Editing a minibinder against a Chloroflexota anti-sigma factor antagonist

The chemical problem at this site was to cover greasy and polar groups at once. The target, an anti-sigma factor antagonist from Chloroflexota, presents a mostly helical surface where leucines and a valine lie among serines, lysines and an arginine. A binder has to bury the former without stranding the latter away from water or a partner. All structures and binding effects here came from computation, not measurement.

Target sequence: MMNIDVEHPQSGQVVVRPHGRVDADSAQDLKEKLHEIAQTGAEYVVVDLKSVDFIDSSGLSALVSGLKALRKHGGVLNLSQPQTQALTALRLTMLDRVFPIFLSVEEALNEGDLLKP

Starting binder, 89 residues: MSRRSAKRRLESLPDNGFSDDDVRNAVSDLFSTMEESEDDDDIIQALLDLVLPVSEARRRNRGSENERIARILRAILEILRAFLAEFLR

The two are predicted to dock like this:
Amino acid sequence: MMNIDVEHPQSGQVVVRPHGRVDADSAQDLKEKLHEIAQTGAEYVVVDLKSVDFIDSSGLSALVSGLKALRKHGGVLNLSQPQTQALTALRLTMLDRVFPIFLSVEEALNEGDLLKP
Amino acid sequence: MSRRSAKRRLESLPDNGFSDDDVRNAVSDLFSTMEESEDDDDIIQALLDLVLPVSEARRRNRGSENERIARILRAILEILRAFLAEFLR
């Protein structure tokens, strides 16, 4: 069971903080959490990667699936604070062009607010 | 890009020339997934499954083998980008 902390800083905002590895054994947990959040109609979701020391194709796929679910309701999914391994994985797959990546959770949340029409 | 178009693109690459078992297994798994699955999530994961091991295989190979792997990696990334654009519409 992967530890995933979830915060609701303000209405419509959700911060998701997975811990440890996001791989074949744990990616389903992250995917299910993101789909659950999307069903609530969350508008601004940040997945904070500060505590993720490893992510593979299963974890990246979970993020893509979560983004698709959020987009059904007009929501966005931003990433924050990837460690070196995760940032490399995102760049190699060109998912850094799909997910906005920020140096802090605060910046990831503020950018979501500013892009709201 | 359709599944059929993506499969033809991959089949035109010299996939039987790979010395790396991880790359061969990943490509084989992608073909099986594309034939069997109706779920676009599975195809996206299978494409992502190819990128990381192929990137690693490129890094551990030199010369003409590095160049062959790099061309395959570019093709995989082109297909992934096209699928993601459609999947996330």
């Amino acid at each position: 069971m992967m530890n995933i902390d979830v915060e609701h800083p303000q209405s419509g905002q959700v911060v998701v903080r997975p811990h440890g590895r996001v791989d074949a054994d744990s990616a389903q947990d992250l995917k299910e959490k993101l789909h659950e959040i999307a069903q609530t109609g969350a508008e601004y979701v940040v997945v904070d990667l500060k505590s993720v020391d490893f992510i593979d194709s299963s974890g990246l796929s979970a993020l893509v699936s979560g983004l698709k679910a959020l987009r059904k309701h007009g929501g966005v999914l931003n990433l924050s604070q990837p460690q070196t391994q995760a940032l490399t994985a995102l760049r190699l797959t060109m998912l850094d062009r799909v997910f906005p990546i920020f140096l802090s959770v605060e910046e990831a949340l503020n950018e979501g607010d500013l892009l709201k029409p | 890009m359709s599944r059929r178009s993506a499969k033809r693109r991959l089949e035109s690459l010299p996939d039987n020339g790979f010395s790396d078992d991880d790359v061969r297994n990943a490509v084989s798994d992608l073909f099986s997934t594309m034939e069997e699955s109706e779920d676009d999530d599975d195809i996206i994961q299978a494409l992502l499954d190819l990128v990381l091991p192929v990137s690693e295989a490129r890094r551990r190979n030199r010369g003409s083998e590095n160049e062959r792997i790099a061309r395959i990696l570019r093709a995989i990334l082109e297909i992934l980008r096209a699928f993601l654009a459609e999947f996330l519409r």

The binder met the target with its third and fourth helices. Each variant was built on the best design so far, which I call the baseline, and compared with it. Edits always refer to the binder.

Glu11Leu changed a residue in helix 1 that had no lasting contact with the target. The variant's predicted affinity stayed level with the baseline. Leucine made no contact either, so removing the charge probably mattered little this far from the interface. The edit was not kept.

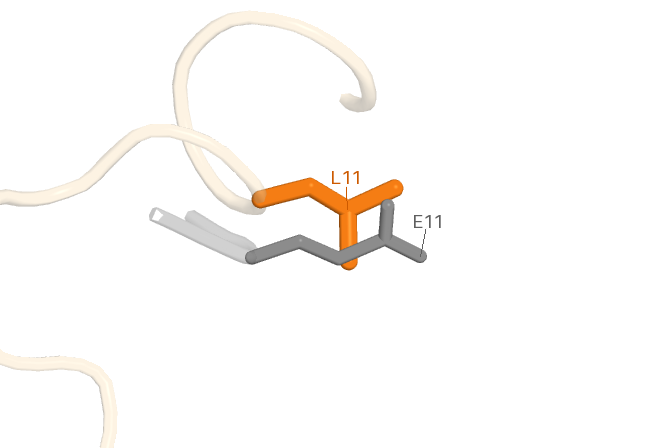
Glu11Leu with no target residue close enough to draw; close-ups show the old side chain in gray, the new one in orange and target residues in blue. Here and below, any dashes link polar atoms that lie close in one sampled model; the discussion ignores those that don't recur across predictions.

Leu48Ile altered a helix 3 residue that lay against the target's Ser57, Leu60, Ser61 and Thr93. Per the model, binding moved upward. Isoleucine touched only Ser57 and Leu60 of that set, but the binder's Gln45 now rested against target Ser57 and Ser58, and its Asp49 against Ser57. Branching closer to the backbone may have let these neighbors settle onto the serines. This became the baseline.

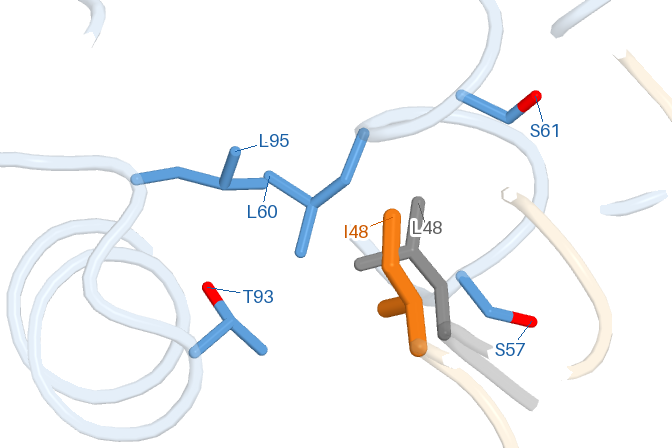
Leu48Ile with target Ser57, Leu60, Ser61, Thr93 and Leu95.

Leu88Ile made the same swap near the end of helix 4, where leucine leaned on target Leu67 and Lys68. In the model it appeared to impair binding severely. The binder sat differently, with Ile88 against target Arg97 and Val98 and its own Arg81 near the like-charged Arg97. Binder Asp41 traded its salt bridge to target Lys31 for one to Lys68. The loss may have reflected this rearrangement more than the isoleucine itself, and the edit was dropped.

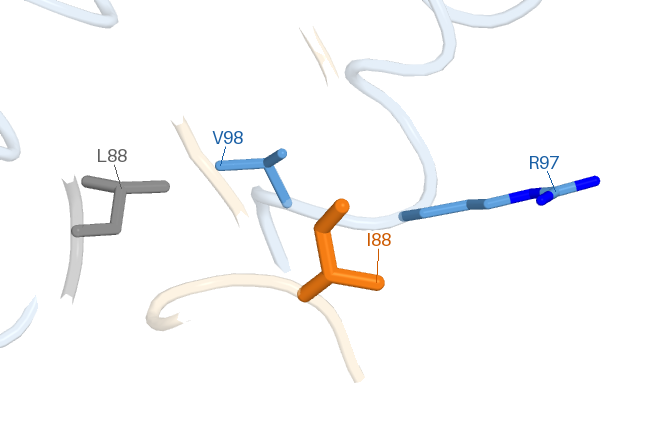
Leu88Ile with target Arg97 and Val98, the old binder laid onto the new pose.

Val51Thr replaced a methyl with a hydroxyl on a helix 3 side chain touching target Thr93. It was predicted to weaken the interaction greatly. Threonine still reached Thr93, but the binder moved, losing the salt bridge to target Lys31 and the contact between its Ile44 and target Val64. Since the two side chains are nearly the same shape, the likely cost was polarity in a spot suited to hydrocarbon. Valine stayed.

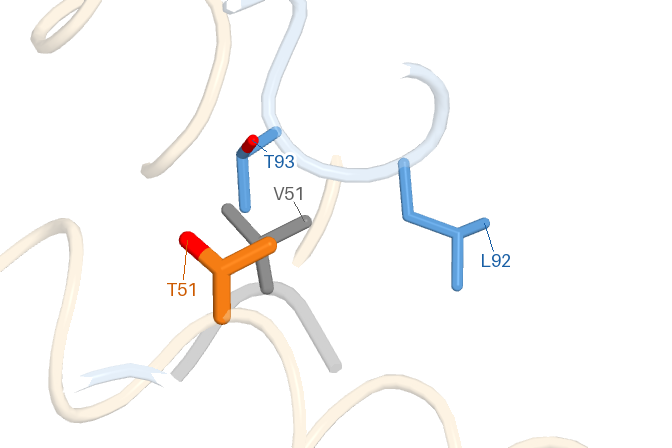
Val51Thr with target Leu92 and Thr93.

Gln45Glu put a charge on a helix 3 residue that lay across target Ser57, Ser58 and Ser61 and hydrogen-bonded to Ser58. The modelled interface was plausibly as stable as before. Glutamate kept all those contacts, presumably because it has the same reach and can also accept a hydrogen bond from serine. The baseline did not change.

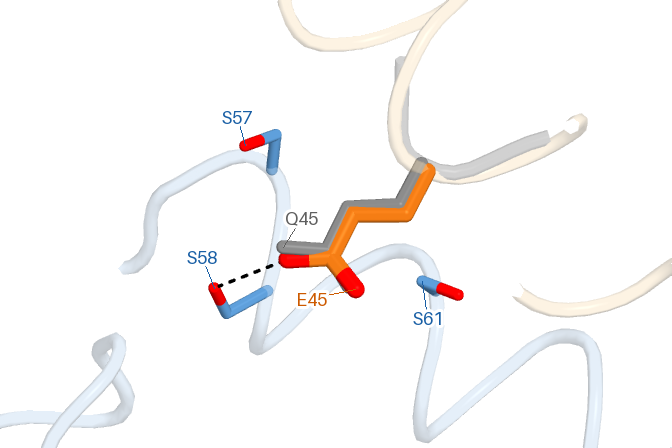
Gln45Glu with target Ser57, Ser58 and Ser61.

Asp41Tyr removed the helix 3 carboxylate that paired with target Lys31, at a position also hydrogen-bonded to target Ser61 and Ser65. Bearing this substitution, the binder was expected to bind with about unchanged strength. Tyrosine lay against both serines and hydrogen-bonded to the backbone of Ser61, while binder Gln45 lost its bond to target Ser58. The ring's contacts may have offset the lost polar interactions, but the edit was not adopted.

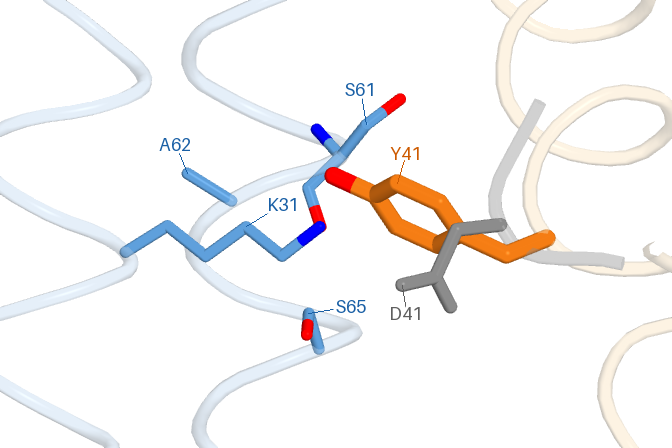
Asp41Tyr with target Lys31, Ser61, Ala62 and Ser65.

Leu77Ile reshaped a helix 4 residue that touched target Thr93 and the adjacent loop residue Met94. Predicted affinity sank far below the baseline. Isoleucine held on to Met94 alone, and binder Arg81 came close to target Arg97. Leucine's fork, farther from the backbone, was probably needed to span both target residues, and the neighboring positive charges may have added a penalty. Leucine was retained.

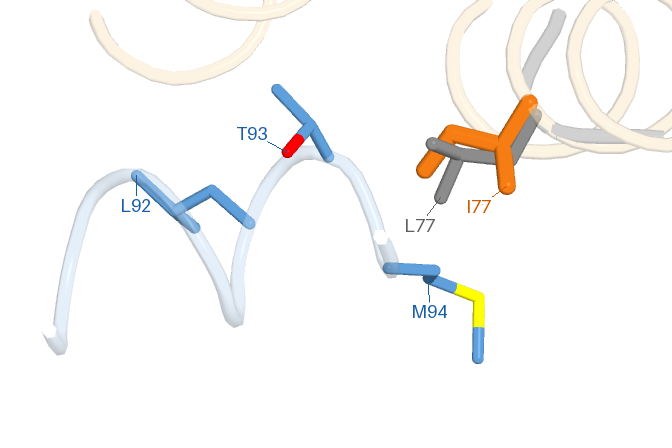
Leu77Ile with target Leu92, Thr93 and Met94.

Asp49Thr changed a helix 3 residue that touched target Ser57 and hydrogen-bonded to it. Computed binding moved sharply downward. Only a backbone hydrogen bond to Ser57 remained at this position, binder Asp41 switched from target Lys31 to Lys68, and binder Ile44 left target Val64. Threonine's branched side chain may have fitted the serine less well than aspartate's flat polar tip. The edit was discarded.

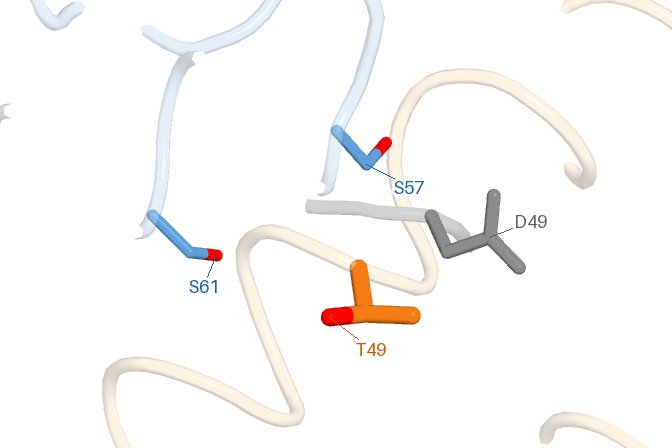
Asp49Thr with target Ser57 and Ser61.

Leu80Ala trimmed a helix 4 side chain that only grazed target Thr93. The model indicated a large loss of binding. Alanine had no persistent target contact, and binder Leu77 came away from both Thr93 and Met94. A new salt bridge from binder Asp40 to target Lys68 did not make up for it. Leu80 probably supported the residues that made direct contact, and it was left in place.

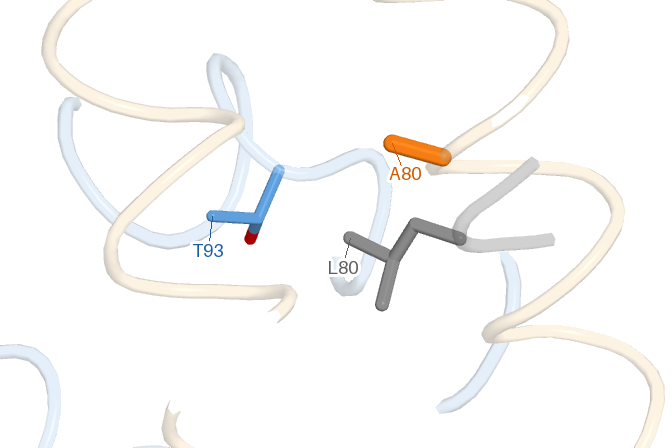
Leu80Ala with target Thr93.

Gln45Ser shortened the side chain that spanned target Ser57, Ser58 and Ser61. The predicted interaction became much weaker. Serine only brushed Ser61, the hydrogen bond to Ser58 was gone, and binder Asp41 lost its pairing with target Lys31. Together with the glutamate result, this suggested that polarity was not enough without the length to cross the serine patch. Glutamine stayed.

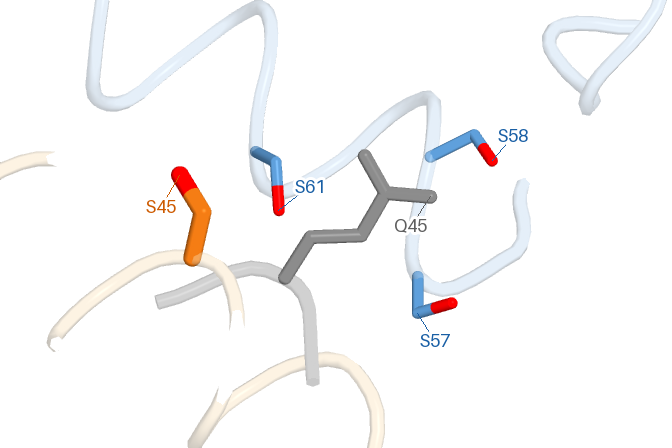
Gln45Ser with target Ser57, Ser58 and Ser61.

Leu80Ile kept the size of the residue that skimmed target Thr93 but moved its branch. The modelled interface was far less stable. Isoleucine made no regular target contact, and binder Leu84 lost touch with target Val64. Both replacements at position 80 disturbed another helix 4 contact, which suggested that leucine's shape, as well as its bulk, helped seat the helix. This edit was also set aside.

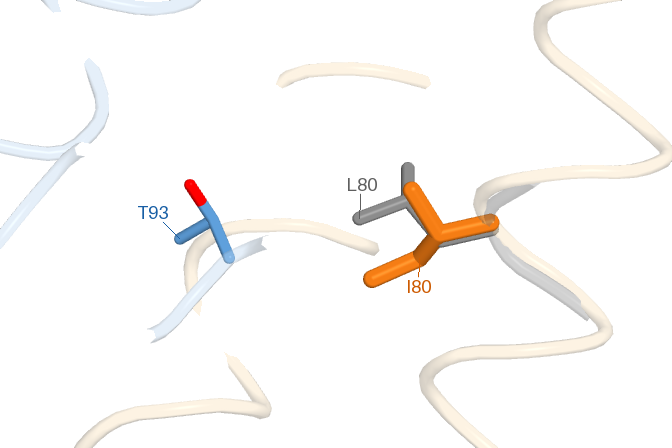
Leu80Ile with target Thr93.

Pro53Val replaced a proline within helix 3 that had no consistent contact with the target. With it, the binder was predicted to bind much more strongly. Valine did not engage the target either, but the neighboring Leu52 gained contacts with target Ala89 and Thr93, while binder Asp49 gave up its hydrogen bond to target Ser57. Proline lacks the backbone NH that a helix uses for hydrogen bonding and often bends it, so its removal may have let Leu52 lie closer. This became the baseline, now carrying Leu48Ile/Pro53Val.

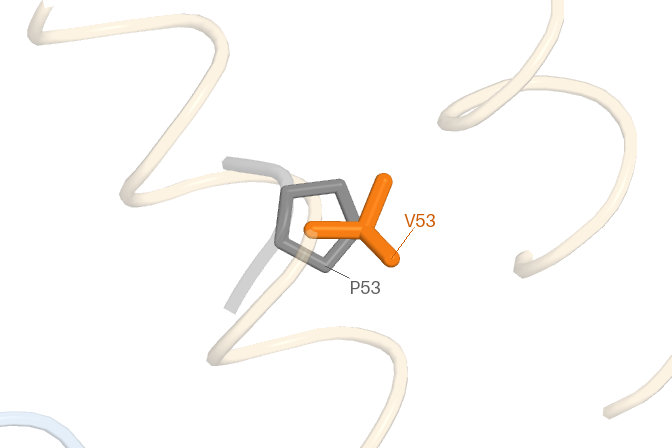
Pro53Val with no target residue close enough to draw.

Gln45Glu was tried on this new background, where glutamine still covered target Ser57, Ser58 and Ser61. Predicted affinity stayed about level with the baseline. Glutamate again preserved those contacts and the hydrogen bond to Ser58, although binder Asp49 slipped off Ser57. Reach seemed to count for more than charge, and the edit was not kept.

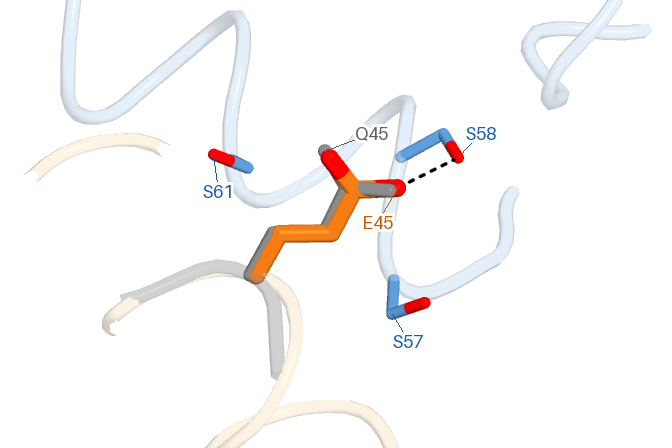
Gln45Glu on the Leu48Ile/Pro53Val background, with target Ser57, Ser58 and Ser61.

Leu88Ile was also revisited, with leucine touching target Leu67 and Lys68 and its backbone hydrogen-bonded to target Arg71. Per the model, binding moved neither up nor down. Isoleucine stayed in the same area, against Leu67 and Arg71. Since this edit had been very costly before Pro53Val, a better-seated helix 3 may have kept the binder from rearranging. The baseline kept its leucine.

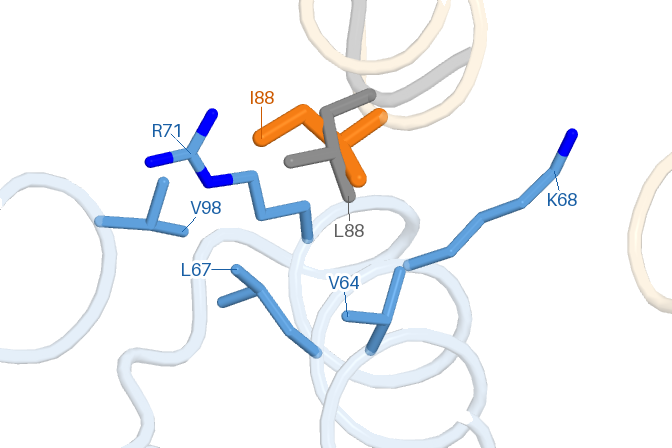
Leu88Ile with target Val64, Leu67, Lys68, Arg71 and Val98.

Ile44Val took one carbon from a helix 3 residue resting on target Val64. It appeared to leave modelled binding essentially unaffected. Valine still reached Val64, though binder Leu84 no longer did, and binder Leu52 lost target Ala89. A smaller branched hydrocarbon was apparently sufficient, but the edit was not carried forward.

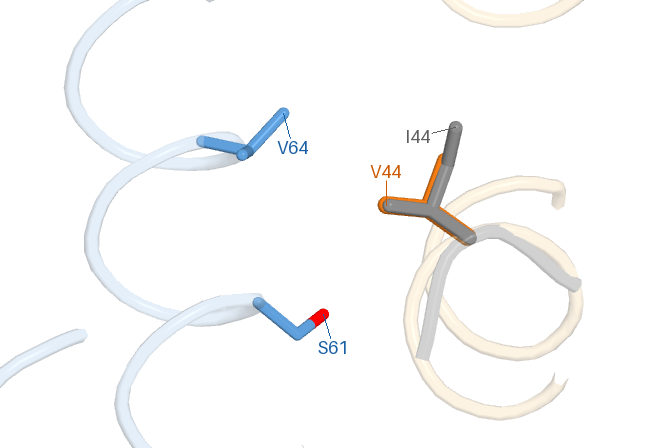
Ile44Val with target Ser61 and Val64.

Asp49Asn neutralized the residue lying against target Ser57, by now without a hydrogen bond. The prediction was that it left the interaction about as it was. Asparagine kept the contact, suggesting that aspartate's shape mattered more than its charge. That fitted the threonine result, although threonine had been tested on an earlier baseline. Aspartate stayed.

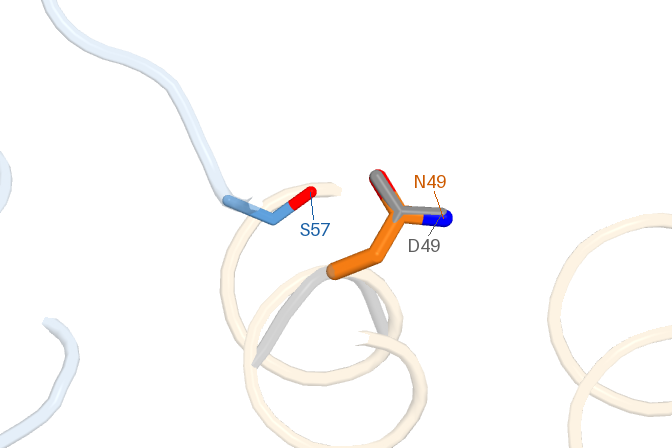
Asp49Asn with target Ser57.

Val51Ile added a carbon to the side chain touching target Thr93. The computed interface was plausibly as stable as before. Isoleucine maintained that contact, while the backbone hydrogen bond from binder Leu88 to target Arg71 disappeared. Set beside the earlier threonine variant, this suggested that the position tolerated extra hydrocarbon more readily than a hydroxyl. The edit was not taken up.

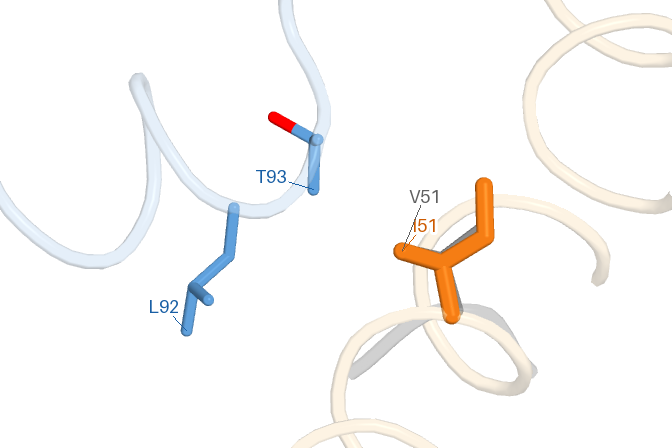
Val51Ile with target Leu92 and Thr93.

Asp40Glu lengthened an acidic helix 3 residue that had no stable partner on the target. The binder was expected to bind about as strongly as the baseline. Glutamate found no partner either, so the extra reach probably just extended into solvent. The baseline stood.

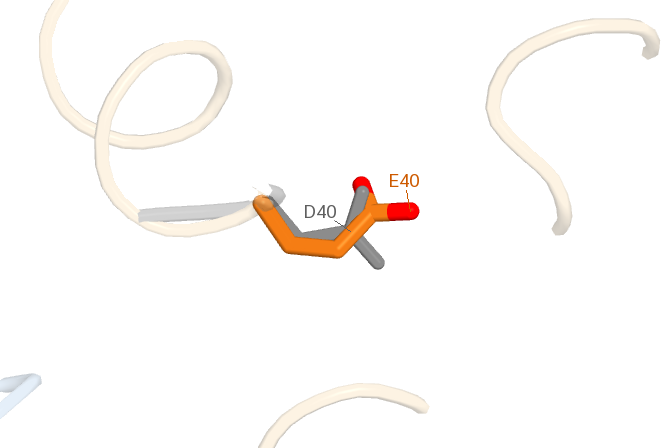
Asp40Glu with no target residue close enough to draw.

Leu88Phe put an aromatic ring in place of the leucine beside target Leu67, Lys68 and Arg71. Predicted affinity remained roughly level. Phenylalanine touched all three as well as target Val64 and Val98, but binder Leu84 lost its own contact with Val64. The ring may have taken over surface that was already covered, for no net gain, and it was not kept.

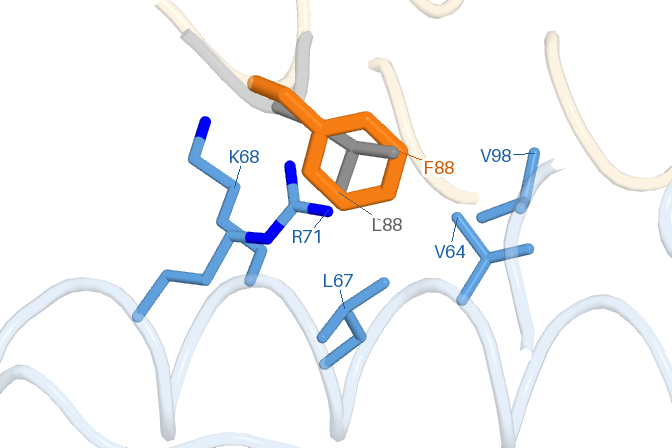
Leu88Phe with target Val64, Leu67, Lys68, Arg71 and Val98.

The best design overall was Leu48Ile/Pro53Val. It was predicted to bind far better than the starting binder, and its interface was modelled with confidence.

Final binder: MSRRSAKRRLESLPDNGFSDDDVRNAVSDLFSTMEESEDDDDIIQALIDLVLVVSEARRRNRGSENERIARILRAILEILRAFLAEFLR

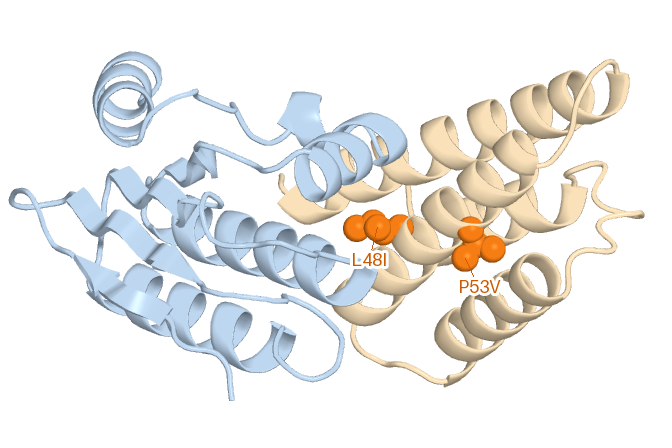
The whole final complex, with the target in pale blue, the binder in pale orange and the side chains changed by Leu48Ile/Pro53Val as orange spheres.

For this target, the predictions favored a hydrophobic face on two well-seated helices. On binder helix 3, that meant isoleucine at 48 against target Ser57 and Leu60, valine or isoleucine at 44 and 51 against target Val64 and Thr93 respectively, and valine instead of proline at 53, with Leu52 covering target Ala89, Leu92 and Thr93. On helix 4, they favored leucine at 77, over target Thr93 and Met94, and at 80, apparently as a support. Binder Leu84 and Phe87 also covered target Val64 but were never varied. Position 88 accepted leucine, isoleucine or phenylalanine once Pro53Val was present.

Along the target's serines, the predictions favored polar groups of suitable length and shape, with little regard for charge: glutamine or glutamate at binder position 45, and aspartate or asparagine at 49. Position 41 could either pair with target Lys31 through aspartate or cover the serines with tyrosine. The changes they argued against were shortening 45 to serine, placing threonine at 49 or 51, moving the branch at 77 or 80, and shrinking 80, all tested before the proline was replaced. Extra contacts at one position did not reliably improve predicted binding, and both gains seemed to come from how an edit positioned its neighbors.